# A nanobody against a GIY-YIG nuclease family protein

A phenylalanine on a surface helix is the landmark of this site, with charged side chains around it and a second phenylalanine in the loop that follows. The target is a GIY-YIG nuclease family protein from Eubacteriales, possibly one domain of it, and the binder is a 125-residue nanobody (VHH). All structures here are computer models, and every effect on binding is predicted from them rather than measured.

Target sequence: MTERQKQLRDAYKAMKPPMGVYIFECLPTGKAYLGAAQDLRGRMNGTRFKLESGFYPCKSLLADWKQYGSEQFRIEVLETLAYDEKDEARTDYREDLEALRDLIAERYPEHEFLRT

Starting nanobody: QVQLQESGGGLVQAGGSLRLSCAASGRTSGIIAMGWFRQAPGKEREFVAAIEIKGGHTKYVDSVKGRFTISRDNSKNTVYLEMNSLKPEDTAVYYCGALVRREGSSDPNDEKEYWGQGTQVTVSS

The predicted pose of the binder on its target:
């Protein structure tokens, strides 16, 4: 196996992006829009793209985004979830992610869930 | 099933101009918006510009307003980013994105995003 072939294999195996719970918090209202994603950066970038294009399913978030603008939002990863080390072939963490999101939501009196 | 191919990146001196292109192929009839994001080394990917296919409405990040223009061709399969008055801080990999309505959905907010592989823009001082 060449060094290049090893590098490509290692890059493929490292395709486990950080997963967890993220927030779009509308600072003027204090409303927390909470989501869970198996690819946090991908989901947060995709959410930004949809919001800037006017096509987001959560009507409350879209309305706040249009009214206040992106600069008035706190957009952060709140907590990450570790991949299962004993089952490296496992590809679906939806239930675990939603459980973590539900637990985190207890910290936010006014919140709404974004689609997982 | 949409594939996006960026082109037009390169090295340019500050104050110069470049035009990026993004060609969409595959299930393009479902595309409802296209846009550009960029990622500089060591930074998070940031929104640059978007265009709504049906209405033609555009949106830009504040740092590029007046310098960058997003447009599309008449076929709606290709979008462009015309970048003028380029600055060293515009140096980044530029990614094309498309929002595609999920097959069988009547909900215009039920979309999937697709991304291209990126094209490098380097602005030298």
């Amino acid at each position: 196996m060449t060094e290049r072939q090893k590098q490509l294999r290692d890059a493929y195996k490292a395709m486990k992006p950080p997963m967890g719970v993220y927030i779009f918090e509308c600072l003027p209202t204090g409303k927390a829009y909470l989501g869970a994603a198996q690819d946090l950066r991908g989901r947060m970038n995709g959410t930004r793209f949809k919001l800037e294009s006017g096509f987001y399913p959560c009507k409350s978030l879209l309305a706040d985004w249009k009214q206040y603008g992106s600069e008035q939002f706190r957009i952060e990863v709140l907590e990450t979830l570790a991949y299962d080390e004993k089952d490296e072939a496992r590809t679906d963490y939806r239930e675990d992610l939603e459980a973590l999101r539900d637990l985190i939501a207890e910290r936010y009196p006014e919140h709404e869930f974004l689609r997982t | 099933q949409v594939q996006l191919q960026e082109s037009g990146g390169g090295l340019v001196q500050a104050g110069g101009s470049l035009r990026l292109s993004c060609a969409a192929s595959g299930r393009t009839s479902g595309i409802i918006a296209m846009g550009w994001f960029r990622q500089a080394p060591g930074k998070e990917r940031e929104f640059v510009a978007a265009i709504e296919i049906k209405g033609g409405h555009t949106k830009y990040v504040d740092s590029v307003k007046g310098r960058f223009t997003i447009s599309r061709d008449n076929s709606k399969n290709t979008v462009y980013l015309e970048m003028n008055s380029l600055k060293p801080e515009d140096t980044a990999v530029y990614y094309c994105g498309a929002l595609v309505r999920r097959e069988g959905s009547s909900d215009p907010n039920d979309e999937k995003e697709y991304w291209g592989q990126g094209t490098q823009v380097t602005v030298s001082s």

Numbering runs sequentially along each chain and follows no antibody scheme. Mutations are always in the binder, and each mutant is built on and compared with the template, the best design up to that point.

At the outset, the binder's framework residues Phe37, Phe47 and Trp115 lie against the target helix, around its Arg48, Phe49 and Glu52. CDR1 and CDR2 meet the target's loop residue Phe55, while CDR3 reaches its Phe49, Lys50, Pro57 and Arg115.

## The CDR1 and CDR2 side

The first mutant combines G35P and K59L. Binder Gly35, in CDR1, only grazes target Phe49, and binder Lys59, in CDR2, forms a salt bridge with target Glu52. Relative to the template, predicted binding deteriorates sharply. The mutant has no reliable docked position, so its contacts cannot be read. Proline may distort the strand at position 35 and leucine cannot pair with a carboxylate, but the two effects are not separable.

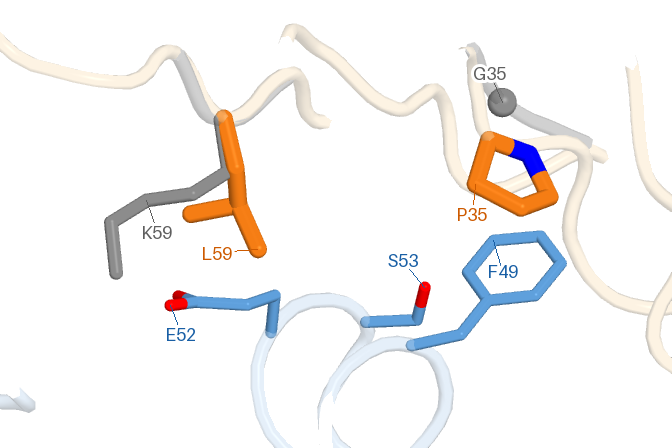
G35P and K59L near target Phe49, Glu52 and Ser53, with the mutant laid onto the template's pose, old side chains in gray, new ones in orange and target residues in blue. In every panel, a dashed line is a polar contact in that particular model; some don't hold up in repeat predictions, and the text doesn't count them.

I32L changes a CDR1 isoleucine that rests against target Phe55. The modelled complex is likely about as tight as the template's. Leucine keeps the same contact, which suggests that either aliphatic shape serves beside this ring. The template keeps Ile32.

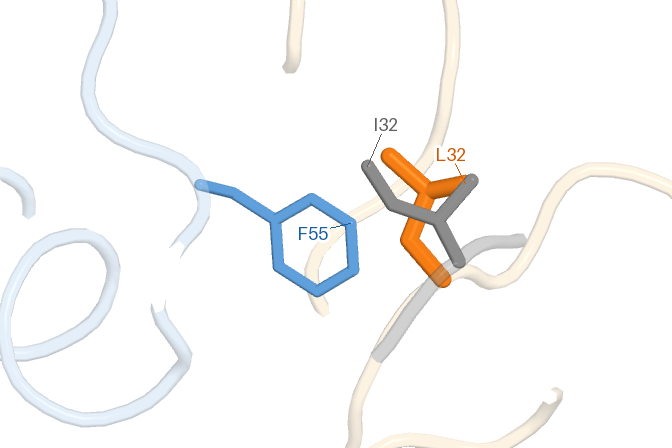
I32L beside target Phe55.

I32Y puts an aromatic ring in place of the same isoleucine, again next to target Phe55. With it in place, the target is predicted to be engaged less well than by the template. Tyr32 still meets Phe55, and binder Trp115 gains contact with target Asn45. However, binder Lys59 loses its salt bridge to target Glu52, and binder Glu111 loses its backbone hydrogen bond to target Lys50. The larger side chain may shift the nanobody enough to break these polar links.

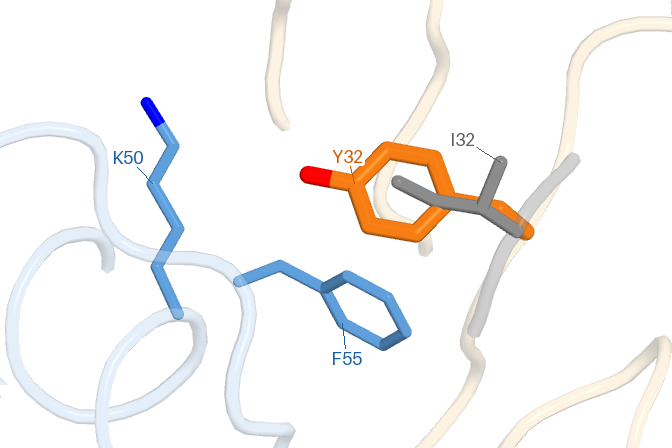
I32Y with target Lys50 and Phe55.

E52Y replaces the binder's own Glu52, a CDR2 residue that also leans on target Phe55. For this mutant, the computed strength of binding shrinks greatly. The model no longer settles on a dependable arrangement of the two proteins. Aromatic rings often pair well, but there is probably too little room here for a tyrosine.

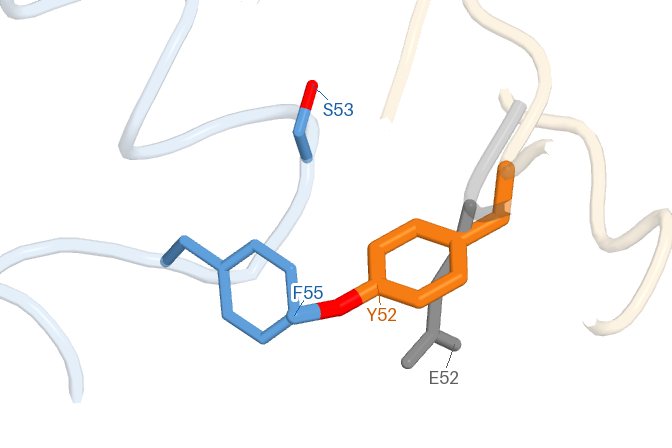
E52Y near target Ser53 and Phe55.

## Along the target helix

A50S and L99F come together. Binder Ala50, in CDR2, lightly brushes target Phe49 and Ser53, while Leu99, in CDR3, sits against target Phe49 and Lys50. Computed against the template, the outcome is strongly negative for binding. No convincing complex emerges. Serine brings a hydroxyl to a largely nonpolar spot and phenylalanine adds bulk, and either could be responsible.

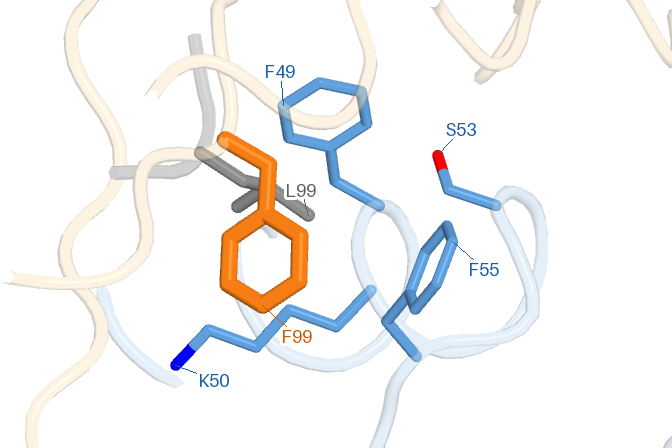
L99F among target Phe49, Lys50, Ser53 and Phe55.

L99Y alters only that leucine, the neighbour of target Phe49 and Lys50. Predicted binding falls far below the template's, and again the nanobody's placement is uncertain. This time position 99 alone accounts for the result. A rigid ring plausibly cannot fit the space that the shorter, branched leucine fills.

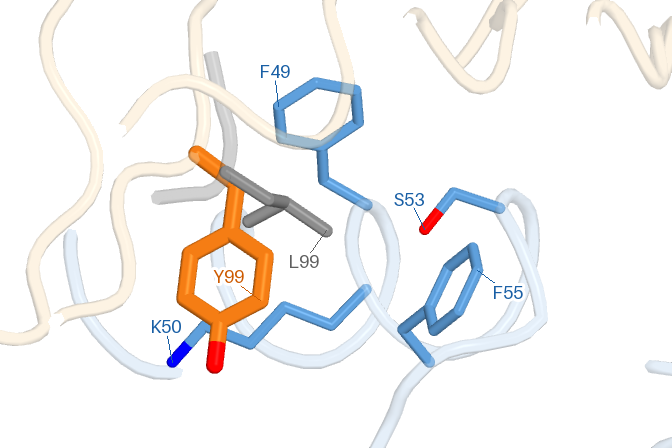
L99Y among target Phe49, Lys50, Ser53 and Phe55.

K59Y changes the CDR2 lysine that pairs with target Glu52. The resulting complex is predicted to be looser than the template's. Tyr59 lies against target Ser53 instead, and binder Trp115 picks up target Asn45, while the salt bridge from binder Glu44 to target Arg41 disappears. The new contacts apparently do not make up for the lost charge pairs.

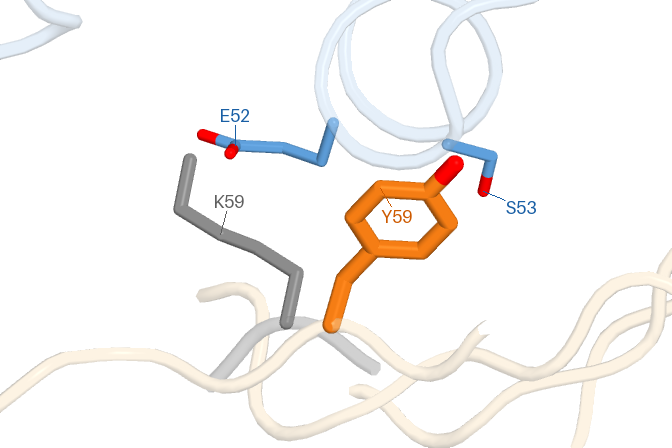
K59Y beside target Glu52 and Ser53.

The next mutant carries A33V and E113Q. Ala33, in CDR1, touches target Phe55, and Glu113, in CDR3, lies over target Gly46 and forms a salt bridge with target Lys50. With both in place, the modelled engagement of the target is worse than the template's. Val33 reaches target Phe49 and Ser53 as well as Phe55. Gln113 stays over Gly46 and hydrogen bonds to the backbone of target Gly42, but the bridge to Lys50 is gone. Binder Glu44 gains a bridge to target Arg48. The missing charge at 113 or crowding at 33 could each explain the decline.

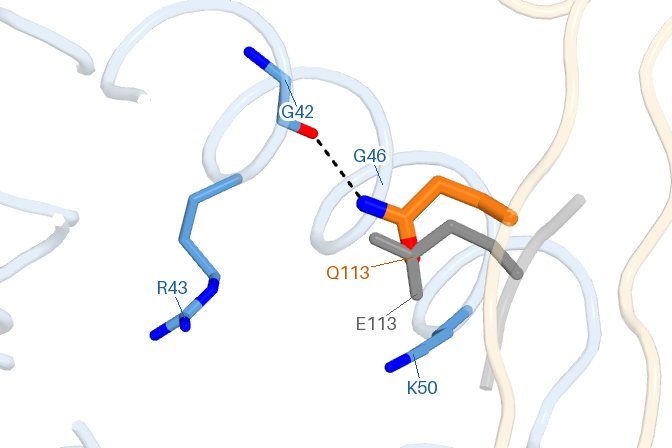
E113Q with target Gly42, Arg43, Gly46 and Lys50.

A98N is paired with L99F, both in CDR3. Ala98 makes only glancing contact with target Phe49, whereas Leu99 rests on both Phe49 and Lys50 of the target. For this mutant, the expected strength of binding drops steeply, and no trustworthy pose is found. Asparagine's share is unknown, but every mutant with a ring at 99 has now behaved this way.

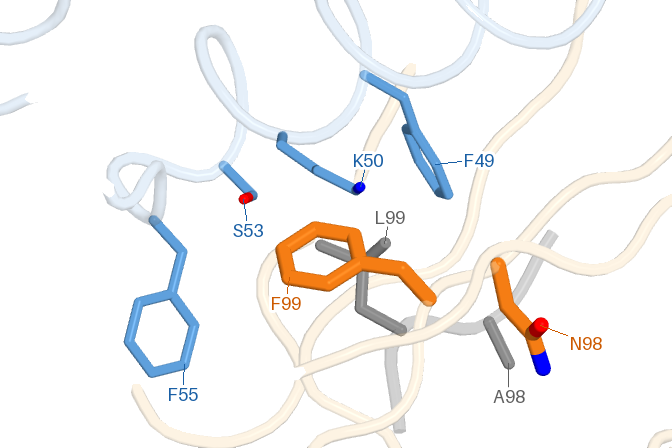
A98N and L99F near target Phe49, Lys50, Ser53 and Phe55.

## CDR3 and the target's phenylalanines

E111I changes a CDR3 glutamate that hydrogen bonds through the backbone to target Lys50. Computed against the template, the outcome is strongly positive for binding. Ile111 keeps the hydrogen bond and adds contact with target Phe55, while binder Glu44 settles closer against target Arg41. A backbone bond does not require the acidic side chain, and a nonpolar one probably suits the aromatic surroundings better than a carboxylate. This mutant becomes the template.

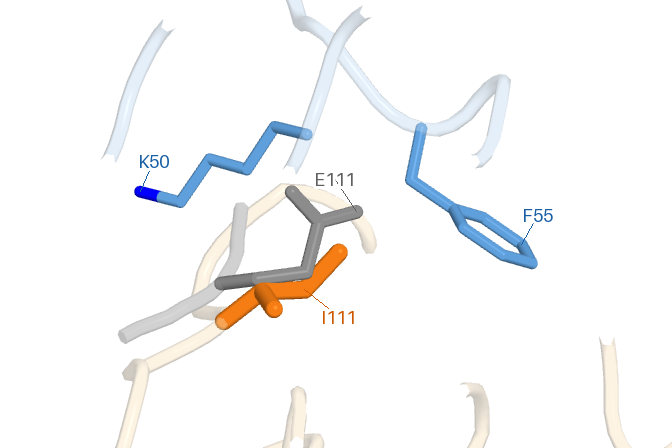
E111I with target Lys50 and Phe55.

E103R and P108L change CDR3 residues that have no consistent contact with the target. Relative to the new template, predicted binding improves. Arg103 remains out of steady contact, but Leu108 lies against target Phe55 and Pro57. Binder Asn109 gains a hydrogen bond to target Arg115, which loses a salt bridge with binder Asp107. The leucine's nonpolar contact is the most visible explanation, although the charge reversal at 103 may also contribute. Both mutations are carried forward.

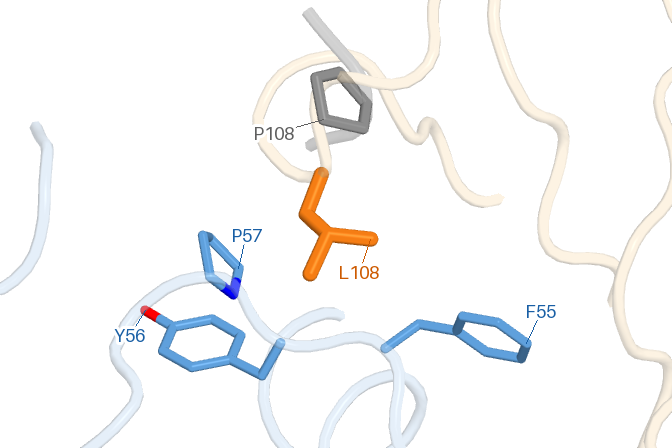
P108L near target Phe55, Tyr56 and Pro57, with the previous binder laid onto the mutant's pose.

G97Q adds a side chain at the base of CDR3, where the glycine scarcely reaches target Phe49. The modelled complex is likely much looser than the template's. Gln97 presses against Phe49, as do binder Phe47 and Ala50, and binder Glu113 gains contact with target Lys50. Meanwhile, binder Trp115 loses Phe49 and binder Ile111 loses target Phe55. The glycine seems to leave room for the Phe49 ring, and filling that space with a polar side chain appears to disturb the surrounding fit.

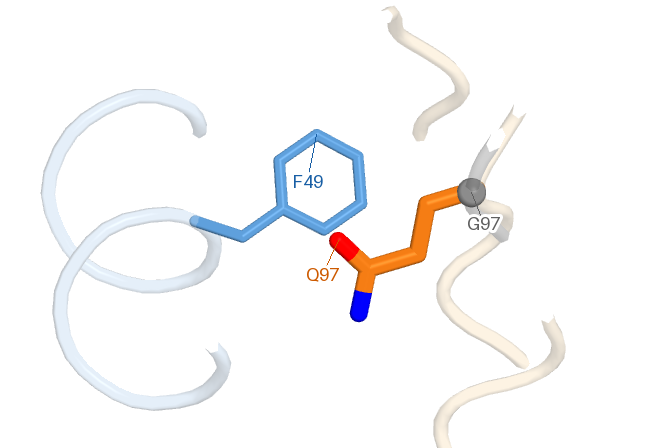
G97Q beside target Phe49.

## Across the helix and the adjoining loop

G35Y and E52T are made together. Binder Gly35 sits just within reach of target Phe49, and binder Glu52 contacts target Phe55. With these in place, the target is predicted to be engaged far worse than by the template. The model offers no credible binding position. Tyrosine at 35 could take up space that Phe49 needs, much as glutamine at 97 seems to, but threonine's effect is not isolated.

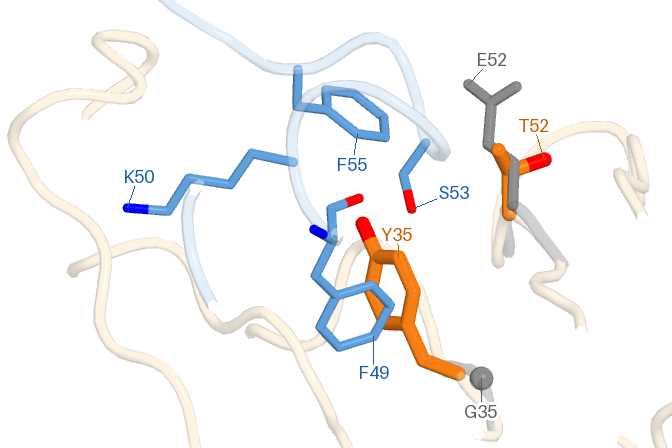
G35Y and E52T near target Phe49, Lys50, Ser53 and Phe55, with the mutant laid onto the template's pose.

E52N and E113D each shorten a glutamate. Binder Glu52 touches target Phe55, and binder Glu113 covers target Gly46 while pairing with target Lys50. For this mutant, the predicted strength of binding grows. Asn52 keeps the Phe55 contact and adds a hydrogen bond to the backbone of target Ser53. Asp113 preserves the glutamate's contacts, though binder Ile111 no longer rests against Lys50. A compact, neutral amide may suit position 52, but neither mutation is tested alone. Both enter the template.

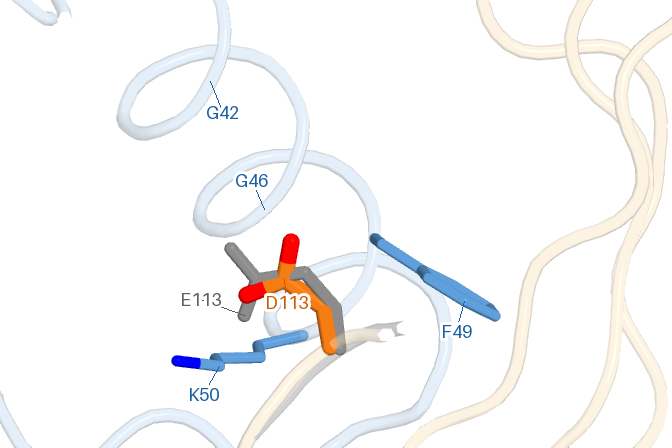
E113D with target Gly42, Gly46, Phe49 and Lys50.

I32L returns, now with R101L. Ile32 lies against target Phe55, which Arg101 in CDR3 only skims. Computed against the template, the outcome is essentially flat for binding. Leu32 holds the Phe55 contact and Leu101 finds no steady partner. Binder Ile111 regains its side-on contact with target Lys50, while binder Asp113 loses its salt bridge to that lysine. The bridge is evidently dispensable in this setting, or its loss is offset. The template is unchanged.

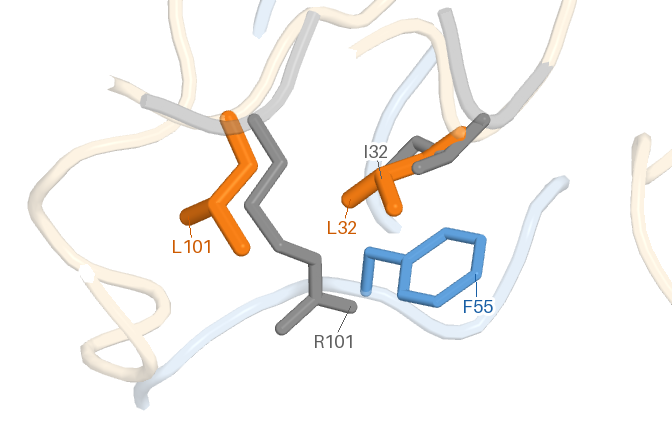
I32L and R101L near target Phe55.

L99M puts an unbranched side chain where leucine meets target Phe49 and Lys50. Relative to the template, predicted binding deteriorates markedly. Met99 touches both residues and extends to target Ser53 and Phe55. Binder Ile111 now rests against Lys50 but loses its backbone hydrogen bond to it, and binder Asp113 leaves target Gly46. Like the aromatic replacements, methionine reaches farther than leucine, and it may push CDR3 out of position despite its wider contacts.

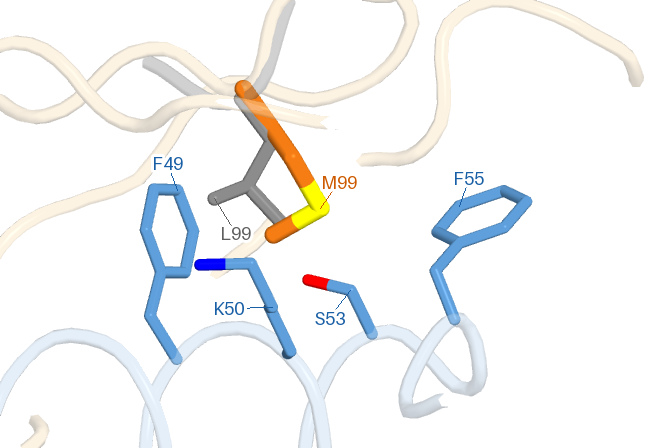
L99M among target Phe49, Lys50, Ser53 and Phe55.

N109E and I111V both fall in CDR3. Asn109 lies against target Pro57 and Arg115 and hydrogen bonds to the arginine, while Ile111 touches target Phe55 and makes the backbone bond to target Lys50. The modelled complex is likely little different in tightness from the template's. Glu109 keeps both neighbours and forms a salt bridge and a backbone hydrogen bond with Arg115. Val111 retains the Lys50 bond but falls short of Phe55. A gain and a loss may cancel, or both changes may matter little. Neither is kept.

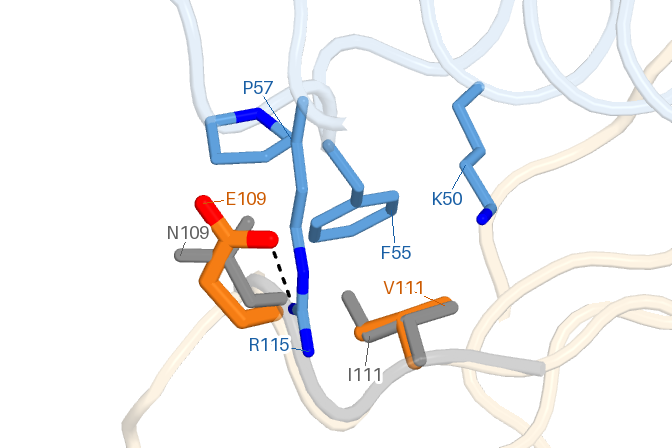
N109E and I111V with target Lys50, Phe55, Pro57 and Arg115.

H57N accompanies D113E. His57, in CDR2, has no lasting target contact, and Asp113 sits over target Gly46 and bridges to target Lys50. With these in place, the target is predicted to be engaged about as well as by the template. Asn57 also stays clear, and Glu113 reproduces the aspartate's contacts. Either acid seems to serve, which points tentatively to Asn52 as the source of the earlier gain from E52N and E113D. The template stands.

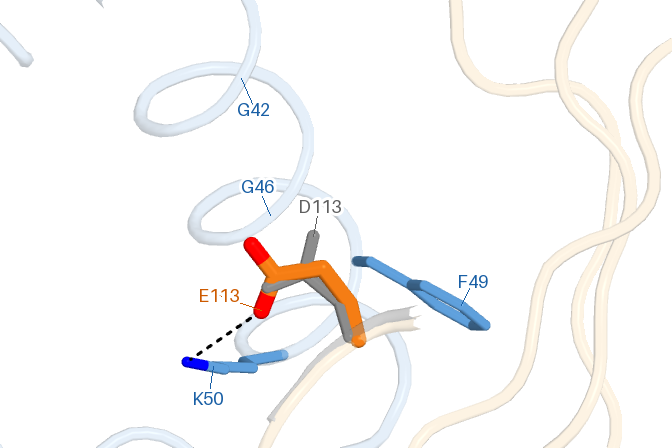
D113E with target Gly42, Gly46, Phe49 and Lys50.

## The assembled interface

The best design carries E52N, E103R, P108L, E111I and E113D. It is predicted to bind far better than the starting nanobody, and its interface is modelled with confidence.

Final nanobody: QVQLQESGGGLVQAGGSLRLSCAASGRTSGIIAMGWFRQAPGKEREFVAAINIKGGHTKYVDSVKGRFTISRDNSKNTVYLEMNSLKPEDTAVYYCGALVRRRGSSDLNDIKDYWGQGTQVTVSS

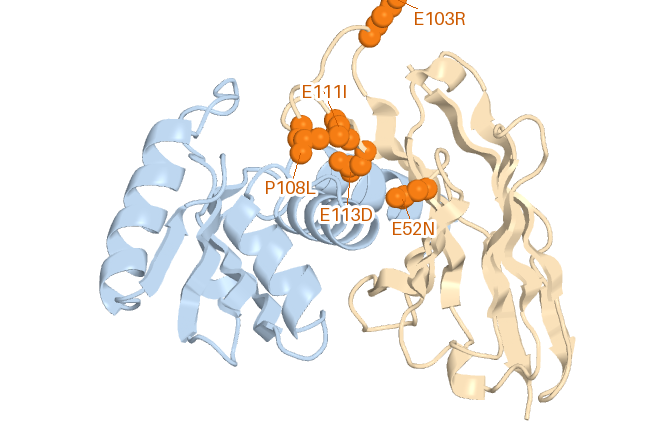
The whole final complex, with the target in pale blue, the binder in pale orange and the side chains that differ from the start as orange spheres.

## What this target wants

The predictions favor a close nonpolar fit around the target's two phenylalanines. Target Phe49 is held by binder Phe37, Leu99 and Trp115, with leucine preferred over every replacement tried at 99. The nearby glycines at 35 and 97 are best left alone, although only 97 is tested by itself. Around target Phe55, the models favor aliphatic side chains: isoleucine or leucine at 32, isoleucine at 111, and probably leucine at 108, which also reaches target Pro57. A small amide at binder position 52 appears to fit, touching Phe55 while bonding to the backbone of target Ser53.

Among polar contacts, the predictions favor binder Lys59 opposite target Glu52, an acid of either length at 113 near target Lys50, and an intact backbone bond from 111 to that lysine. Asparagine or glutamate at 109 can address target Arg115. The framework supplies the rest, with Glu44 paired to target Arg41, Arg45 against target Asn45, and Phe47 against target Arg48 and Glu52. Binder Asp62 ends up near target Glu71, a possible repulsion that remains untested.

The main thing to avoid, by these predictions, is excess bulk: tyrosine at 32, 52 or 59, rings or methionine at 99, and glutamine at 97. A side chain that touches more of the target can still lower predicted binding, apparently by displacing the contacts around it.